Replacements in a minibinder designed against GcvH

The target is the glycine cleavage system protein GcvH from Aliiroseovarius sp.: MTTYYSEEHEWITVEGDTATLGITQHAADQLGEIVFVEQRDQGDEFEKGEEIGVIESVKAASEIYAPLDCEVIEVNGTLEETPGALNESPEGDAWIYKIKLNDLSQLDDLMDLDGYKALIG

The starting design is a minibinder of 89 residues: SEEVDREILRLAEIAADSSLPKGERKGAKRELIRLLKKHYTEEQVLEMSKLVSKYIVDPISEEEKKEFMEKMREALKKAREEMERAARQ

Co-folded model of the target and the binder:
Amino acid sequence: MTTYYSEEHEWITVEGDTATLGITQHAADQLGEIVFVEQRDQGDEFEKGEEIGVIESVKAASEIYAPLDCEVIEVNGTLEETPGALNESPEGDAWIYKIKLNDLSQLDDLMDLDGYKALIG
Amino acid sequence: SEEVDREILRLAEIAADSSLPKGERKGAKRELIRLLKKHYTEEQVLEMSKLVSKYIVDPISEEEKKEFMEKMREALKKAREEMERAARQ
Repeated sequence: MTTYYSEEHEWITVEGDTATLGITQHAADQLGEIVFVEQRDQGDEFEKGEEIGVIESVKAASEIYAPLDCEVIEVNGTLEETPGALNESPEGDAWIYKIKLNDLSQLDDLMDLDGYKALIG
Repeated sequence: SEEVDREILRLAEIAADSSLPKGERKGAKRELIRLLKKHYTEEQVLEMSKLVSKYIVDPISEEEKKEFMEKMREALKKAREEMERAARQ
């Protein structure tokens, strides 16, 4: 399993042609207390760069973007009742989607952890 | 204002209406949160948003919807009174 990062502060952990997707701890910290997550549905398909969700906090809102072409295969249903889990465990229990990857070569456009750390300073 | 609170309650009723399509309910919930953020303090928004998250689940019973609407009306009344007291200082 390998974890990749986008410039829009999404992470994906890839195993084969599927991945788990969420937002980074950095993104969650910048948002503040998260109060709502708008999630798409199982089976929805997206191209790289499309809006795939929205996170609302008490002070800000942030779109979630597809880091690569994908299909949603599972939605984390606990976030509807407990959106604040994104503040506590955004890179663990508060994953947002499980996705099917349509073009694995697109991983070449994403960062590893060191690259992401350099991005956020 | 009383007009904003009526719109918040209208959206809350839609969000809690299990007879409506899930997308329409989600849209109403998002707009409800956005109105709270626009008109109430961050602390009040957090408090009321926790109420929304507790009750606006799928499915929600008619009894739970009734209880939620009563609690939302009470929370809005309390928040409005707090803001009015602060404004008089």

The site on the target has a hydrophobic patch, formed by Val35, Phe36 and Val54 on strands and Val58 in a loop. Around it lie the acidic Glu33, Glu38, Asp41, Glu56, Glu80 and Glu81. The binder faces this surface with its second and third helices. All structures and binding outcomes described here are computed, not measured. Each mutant is made from the best design so far and compared with it.

1. Binder Leu46, in helix 3, rests against target Glu33 and Val58. What does L46R do? Result: Computed binding goes down, and Leu46 stays. Arg46 forms a salt bridge with Glu33 but no longer touches Val58. A long, charged side chain may cost more beside the hydrophobic patch than the salt bridge returns.

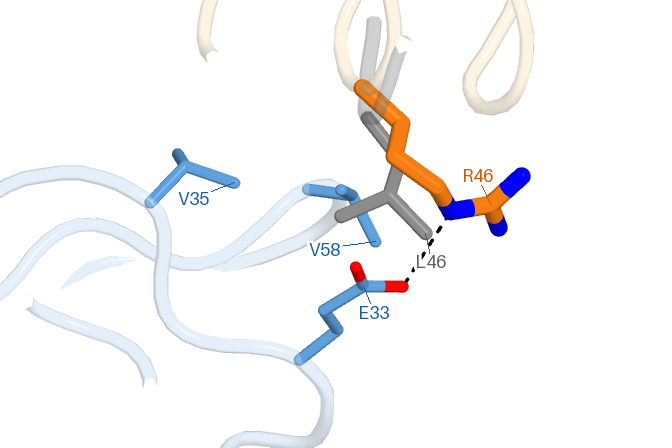
L46R is shown with target Glu33, Val35 and Val58, with the old side chain gray, the new one orange and the target's residues blue. These views use one predicted model apiece and draw its polar contacts as dashes; a bond that most other predictions lack is treated as absent in the text.

2. In helix 2, binder Lys26 pairs with target Asp41 and hydrogen-bonds to the Gln39 backbone, while Ile33 touches target Phe36. In helix 3, Glu42 lies against target Val58. How does K26M+I33A+E42L fare? Result: It is far less likely to bind, by the model, and is dropped. No reliable bound arrangement emerges. Losing a positive charge and shrinking a hydrophobic contact could both hurt, but the replacements cannot be judged separately.

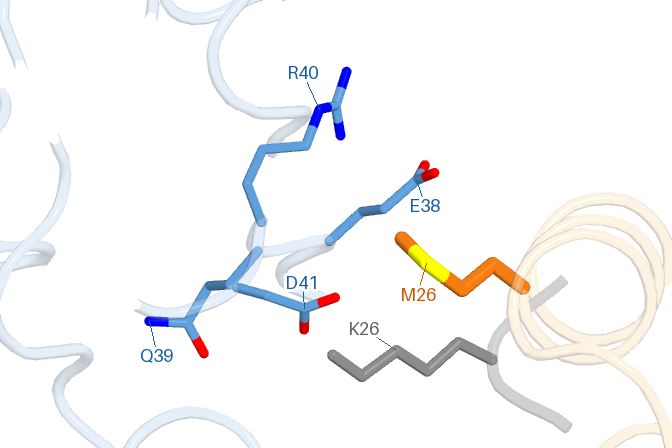
K26M is shown with target Glu38, Gln39, Arg40 and Asp41.

3. Binder Lys29, in helix 2, lies against target Phe36. What follows from K29W? Result: The mutant is expected to be a stronger binder and becomes the best design so far. Trp29 touches both Phe36 and target Glu80. Elsewhere, binder Lys26 gains a salt bridge with Glu80, binder Val57 reaches the same glutamate, and binder Lys37 meets target Val58. The benefit may come from taking a lysine away from a hydrophobic surface, or from these neighboring shifts, and need not depend on the ring itself.

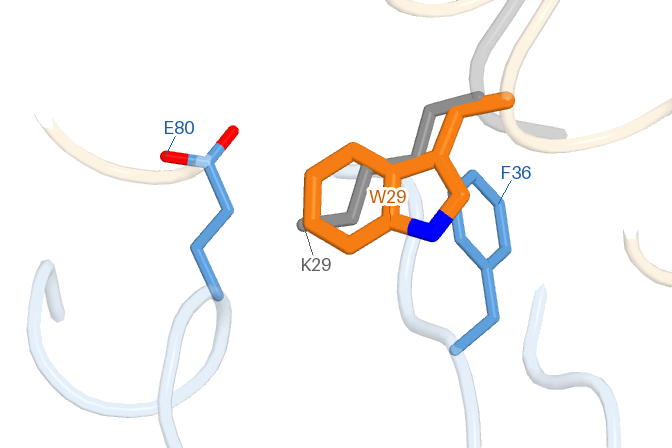
K29W is shown with target Phe36 and Glu80.

4. Binder Arg30, in helix 2, lies across target Phe36 and Val54 and forms salt bridges with Glu38 and Glu56. Binder Arg34 grazes Glu56, and binder Leu46 contacts target Glu33 and Val58. What is the effect of R30E+R34E+L46F? Result: The combination is predicted to be severely damaging and is not kept. The binder cannot be placed with confidence. Two charge reversals facing an acidic surface probably cause repulsion, though the bulkier Phe46 may contribute.

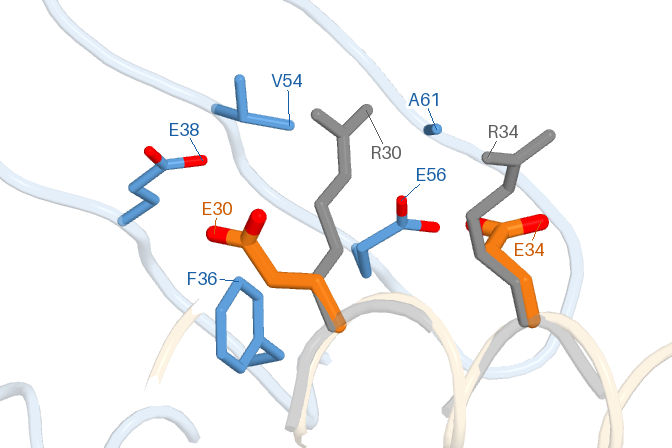
R30E+R34E is laid onto the earlier design's pose, with target Phe36, Glu38, Val54, Glu56 and Ala61.

5. Binder Lys22, in helix 2, pairs with target Asp41, and Arg34 just reaches target Glu56. Val57, in helix 3, sits against target Glu80 and Glu81. How does K22N+R34H+V57H compare? Result: It is inferior by the score and is set aside. His34 hydrogen-bonds to Glu56, but Asn22 and His57 make no lasting contact with the target, and binder Lys26 loses its bridge to Glu80. The new hydrogen bond apparently fails to make up for the lost charge pairing and packing.

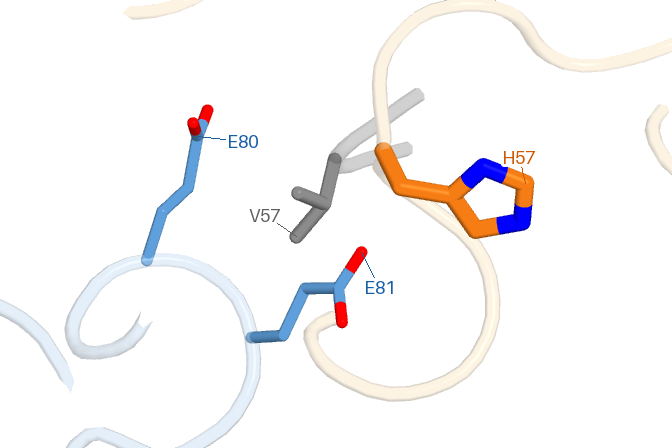
V57H is shown with target Glu80 and Glu81.

6. Binder Ser53, in helix 3, touches target Glu81. What happens with S53D? Result: Computed binding goes down sharply, so Ser53 stays. Asp53 contacts target Pro83 instead, and binder Val57 loses touch with target Glu80. The likely cause is a negative charge placed near Glu80 and Glu81.

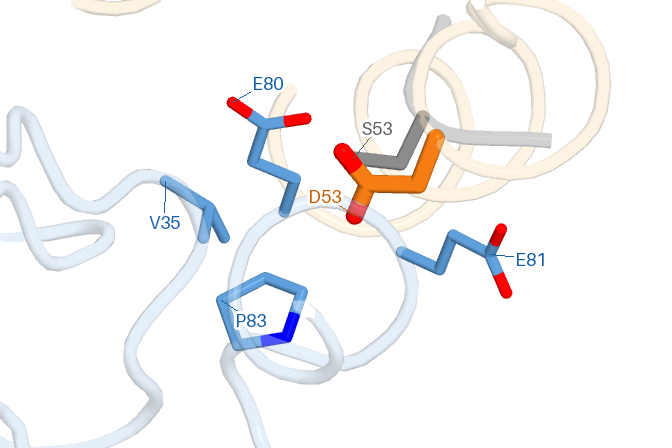
S53D is shown with target Val35, Glu80, Glu81 and Pro83.

7. Binder Lys37, in helix 2, forms a salt bridge with target Glu56, hydrogen-bonds to the backbone of Ser57 and Ala60, and touches Val58. Binder Glu42 also touches Val58, and Ser53 meets target Glu81. What does K37E+E42M+S53T do? Result: A much weaker binder is expected, and the mutant is discarded. No dependable complex is predicted. Glutamate can neither pair with Glu56 nor donate hydrogen bonds to backbone carbonyls, which makes K37E a plausible cause, although it is not tested alone.

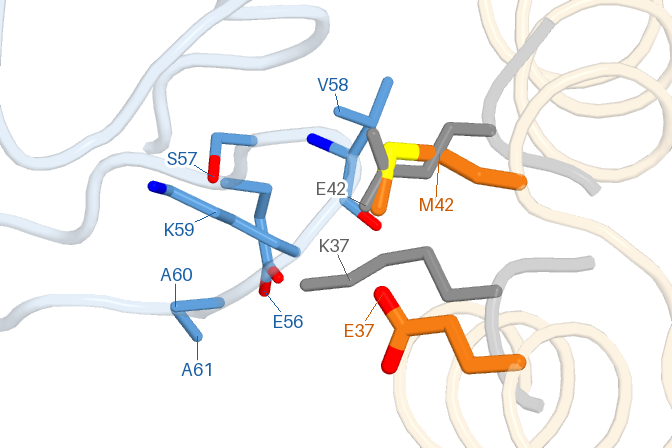
K37E+E42M is shown with the target stretch from Glu56 to Ala61.

8. In the best design so far, binder Lys26 touches target Phe36, hydrogen-bonds to the Val37 backbone and pairs with Glu80. How does K26H fare? Result: This single replacement is predicted to be highly damaging, and Lys26 stays. The model finds no convincing way to seat the binder. Histidine is shorter and mostly uncharged, which suggests that this position needs reach, a positive charge or both.

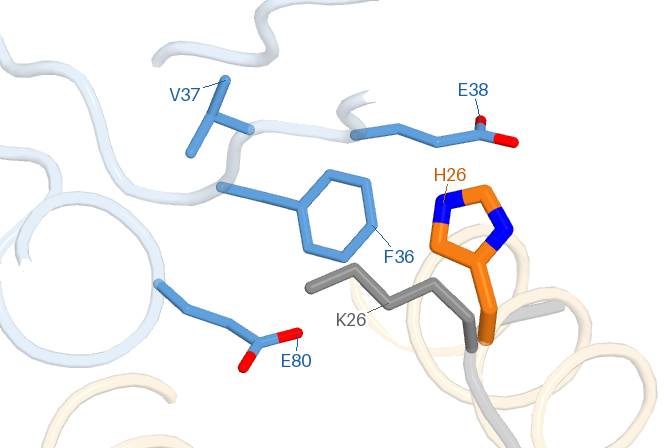
K26H is laid onto the earlier design's pose, with target Phe36, Val37, Glu38 and Glu80.

9. Binder Lys26 pairs with target Glu80, Lys37 holds target Glu56 and the nearby backbone, and Glu42 leans on target Val58. What comes of K26R+K37Q+E42Y? Result: By the model, the mutant is far less likely to bind, and it is not carried forward. Its placement is too uncertain to give contacts. Arg26 preserves the positive charge, so suspicion falls more on the neutral Gln37 or the bulky Tyr42.

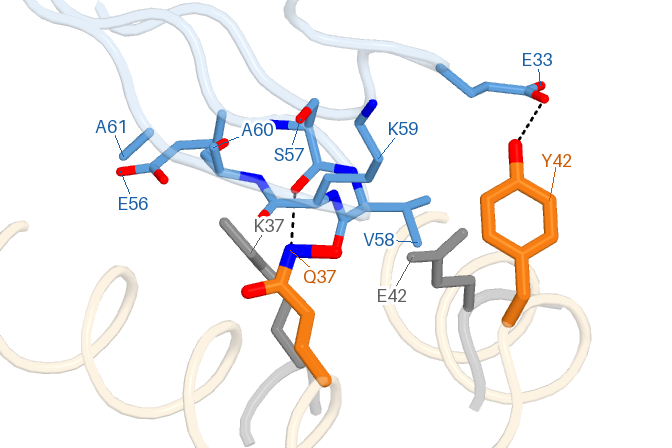
K37Q+E42Y is shown with target Glu33 and the stretch from Glu56 to Ala61.

10. Binder Trp29 contacts target Phe36 and Glu80, Leu46 contacts target Glu33 and Val58, and Val57 contacts target Glu80 and Glu81. What is the effect of W29V+L46V+V57A? Result: Computed binding goes down, and the best design so far stands. Val29 keeps only Phe36, Val46 keeps only Glu33, and Ala57 skims Glu80. Binder Lys26 switches from Glu80 to target Asp41, while binder Lys37 and Val45 both lose Val58. Shrinking three side chains at once may loosen the fit, with no single one clearly responsible.

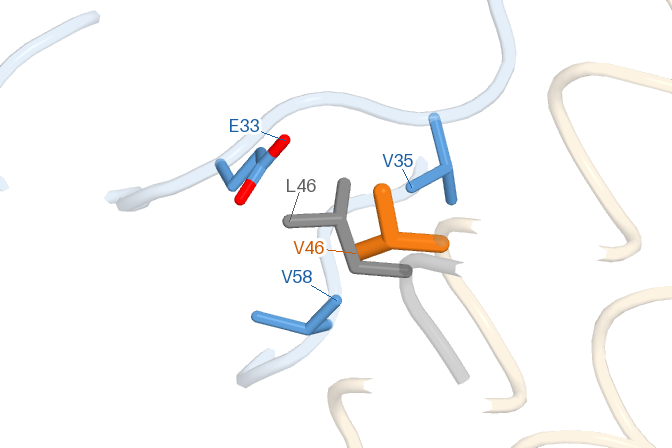
L46V is shown with target Glu33, Val35 and Val58.

11. Binder Lys26 engages target Phe36, Val37 and Glu80, Leu46 meets target Glu33 and Val58, and Ser53 touches target Glu81. How does K26R+L46V+S53N compare? Result: The set is predicted to be advantageous, and all three replacements join K29W in the best design so far. Arg26 forms a salt bridge with target Asp41, and Val46 touches only Glu33. Asn53 keeps the Glu81 contact and adds a hydrogen bond to the backbone of target Val35. These polar contacts may explain the gain, but the credit cannot be assigned to one replacement.

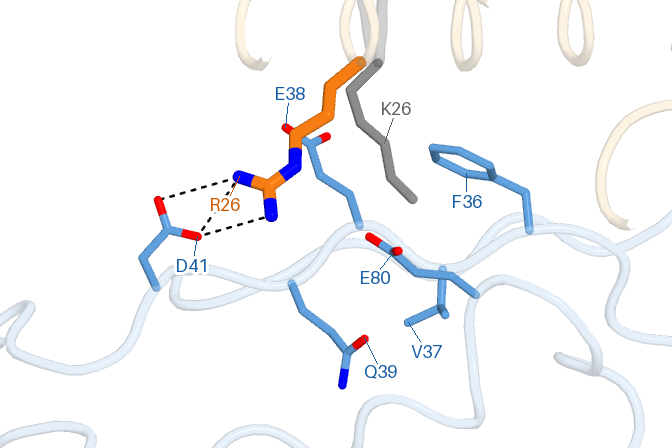
K26R is shown with target Phe36, Val37, Glu38, Gln39, Asp41 and Glu80.

12. Binder Ile33 sits against target Phe36. What does I33V do? Result: The mutant is expected to be a weaker binder, so Ile33 stays. Val33 still touches Phe36, and binder Asn53 gains a contact with target Pro83. The contacts do not explain the decline, though the smaller valine may cover the ring less fully.

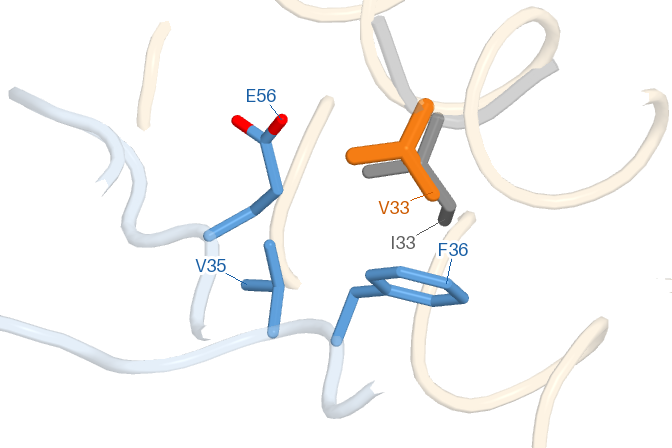
I33V is shown with target Val35, Phe36 and Glu56.

13. Binder Ser49, in helix 3, lies against target Val35. What happens with S49F? Result: Computed binding goes down steeply, and Ser49 is retained. The prediction yields no trustworthy bound structure. Although Val35 is hydrophobic, there is probably too little room here for an aromatic ring.

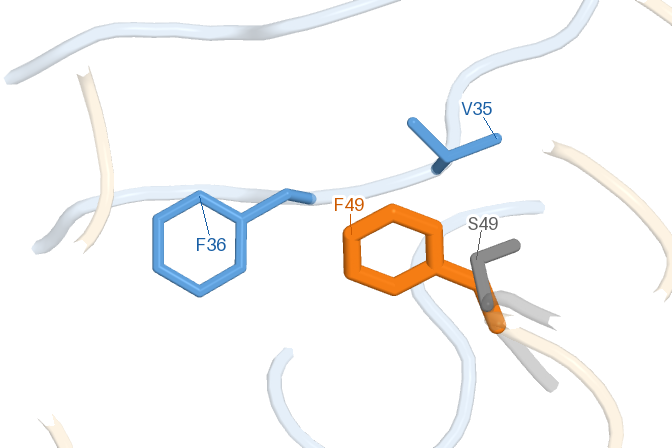
S49F is shown with target Val35 and Phe36.

14. Binder Trp29 touches target Phe36 and Glu80, Arg34 now lies against target Glu56 in a salt bridge, and Val57 only brushes target Glu81. How does W29Y+R34Y+V57A fare? Result: It is far inferior by the score and is dropped. Tyr29 keeps Phe36 but not Glu80, Tyr34 has no stable target contact, and Ala57 settles against Glu81. The lost salt bridge or a poor fit of either tyrosine could contribute, but the contacts leave the size of the drop unexplained.

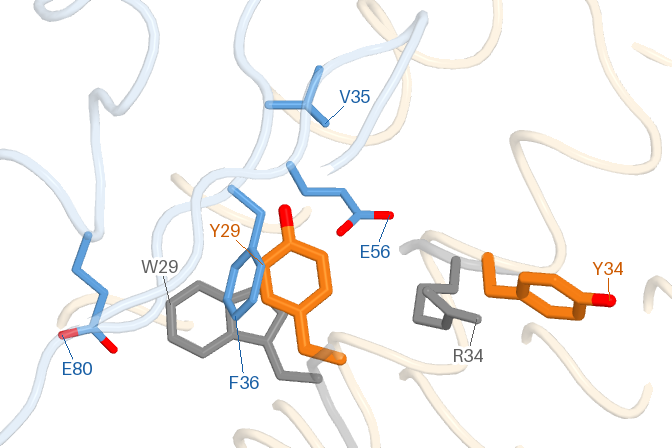
W29Y+R34Y is shown with target Val35, Phe36, Glu56 and Glu80.

15. Binder Trp29 spans target Phe36 and Glu80. What follows from W29A? Result: The replacement is predicted to be tolerated, with about the same computed binding, and Trp29 stays. Ala29 still touches Phe36 but not Glu80. Binder Asn53 gains target Pro83, and binder Lys37 no longer rests against target Ser57. The large ring thus seems dispensable here, and the earlier gain from K29W may owe more to removing lysine.

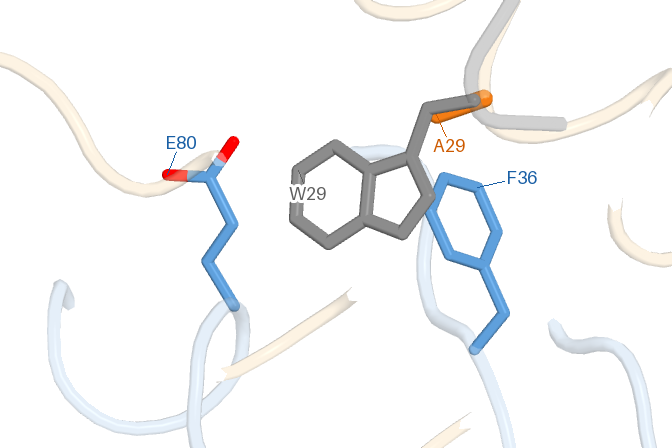
W29A is shown with target Phe36 and Glu80.

16. Binder Val57 makes only a glancing contact with target Glu81, and Asp58, in the binder's following loop, has no regular partner on the target. What is the effect of V57A+D58N? Result: The mutant is more likely to bind, by the model, and becomes the best design so far. Ala57 nestles against target Glu80 and Glu81, and Asn58 lightly touches Glu81. A smaller side chain and one less negative charge may ease the approach to this acidic pair. V57A also appears in two mutants that fare worse, so it cannot be credited alone.

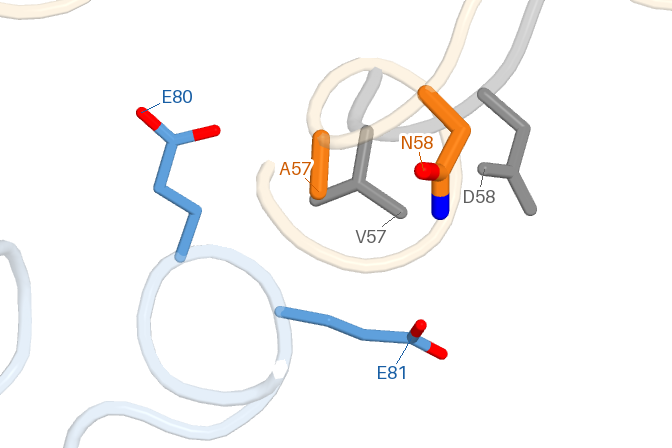
V57A+D58N is shown with target Glu80 and Glu81.

17. Binder Arg34 is now only in faint contact with target Glu56. What does R34L do? Result: Computed binding is essentially unchanged, and Arg34 stays. Leu34 touches Glu56 just as faintly, which suggests that this position contributes little in this design.

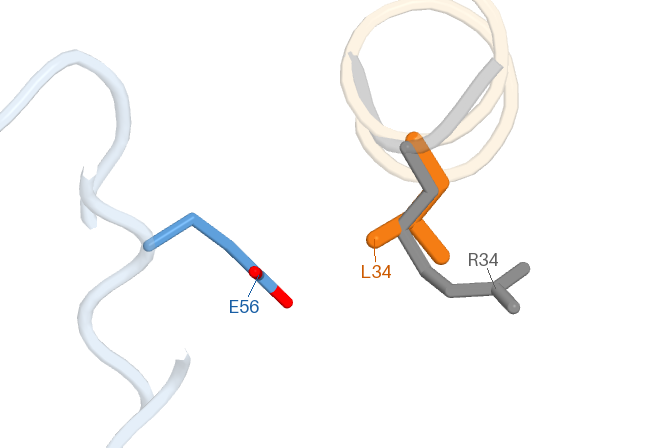
R34L is shown with target Glu56.

The best design overall is mutant 16, which carries K26R+K29W+L46V+S53N+V57A+D58N. It is expected to be a far stronger binder than the starting design, and its interface is predicted with confidence.

Its sequence is: SEEVDREILRLAEIAADSSLPKGERRGAWRELIRLLKKHYTEEQVVEMSKLVNKYIANPISEEEKKEFMEKMREALKKAREEMERAARQ

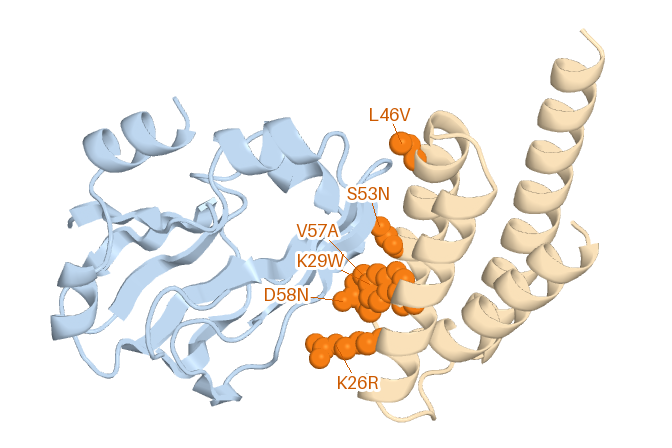
The whole final complex is shown with the target pale blue, the binder pale orange and the side chains that differ from the start as orange spheres.

The predictions favor a binder that covers the hydrophobic patch of GcvH and meets its acidic rim with long, positive side chains from helix 2. Binder Lys22 and Arg26 pair with target Asp41. Binder Arg30 lies across target Phe36 and Val54 and pairs with Glu56, while binder Lys37 holds Glu56 and the backbone of target Ser57 and Ala60. Of these binder positions, only 26 is tested alone. Against target Phe36, isoleucine is preferred to valine at binder position 33, whereas position 29 accepts tryptophan or alanine. Position 34 accepts arginine or leucine.

Along helix 3 and the following loop, the predictions favor compact, neutral residues: Val46 at target Glu33, Ser49 at target Val35, Asn53 bonded to the Val35 backbone, and Ala57 and Asn58 near target Glu80 and Glu81. Most of these arrive in groups, so their separate worth is uncertain. The predictions argue against histidine at binder position 26, arginine at 46, a bulky ring at 49 and a negative charge at 53, and against combinations that strip the positive charge from 30 or 37.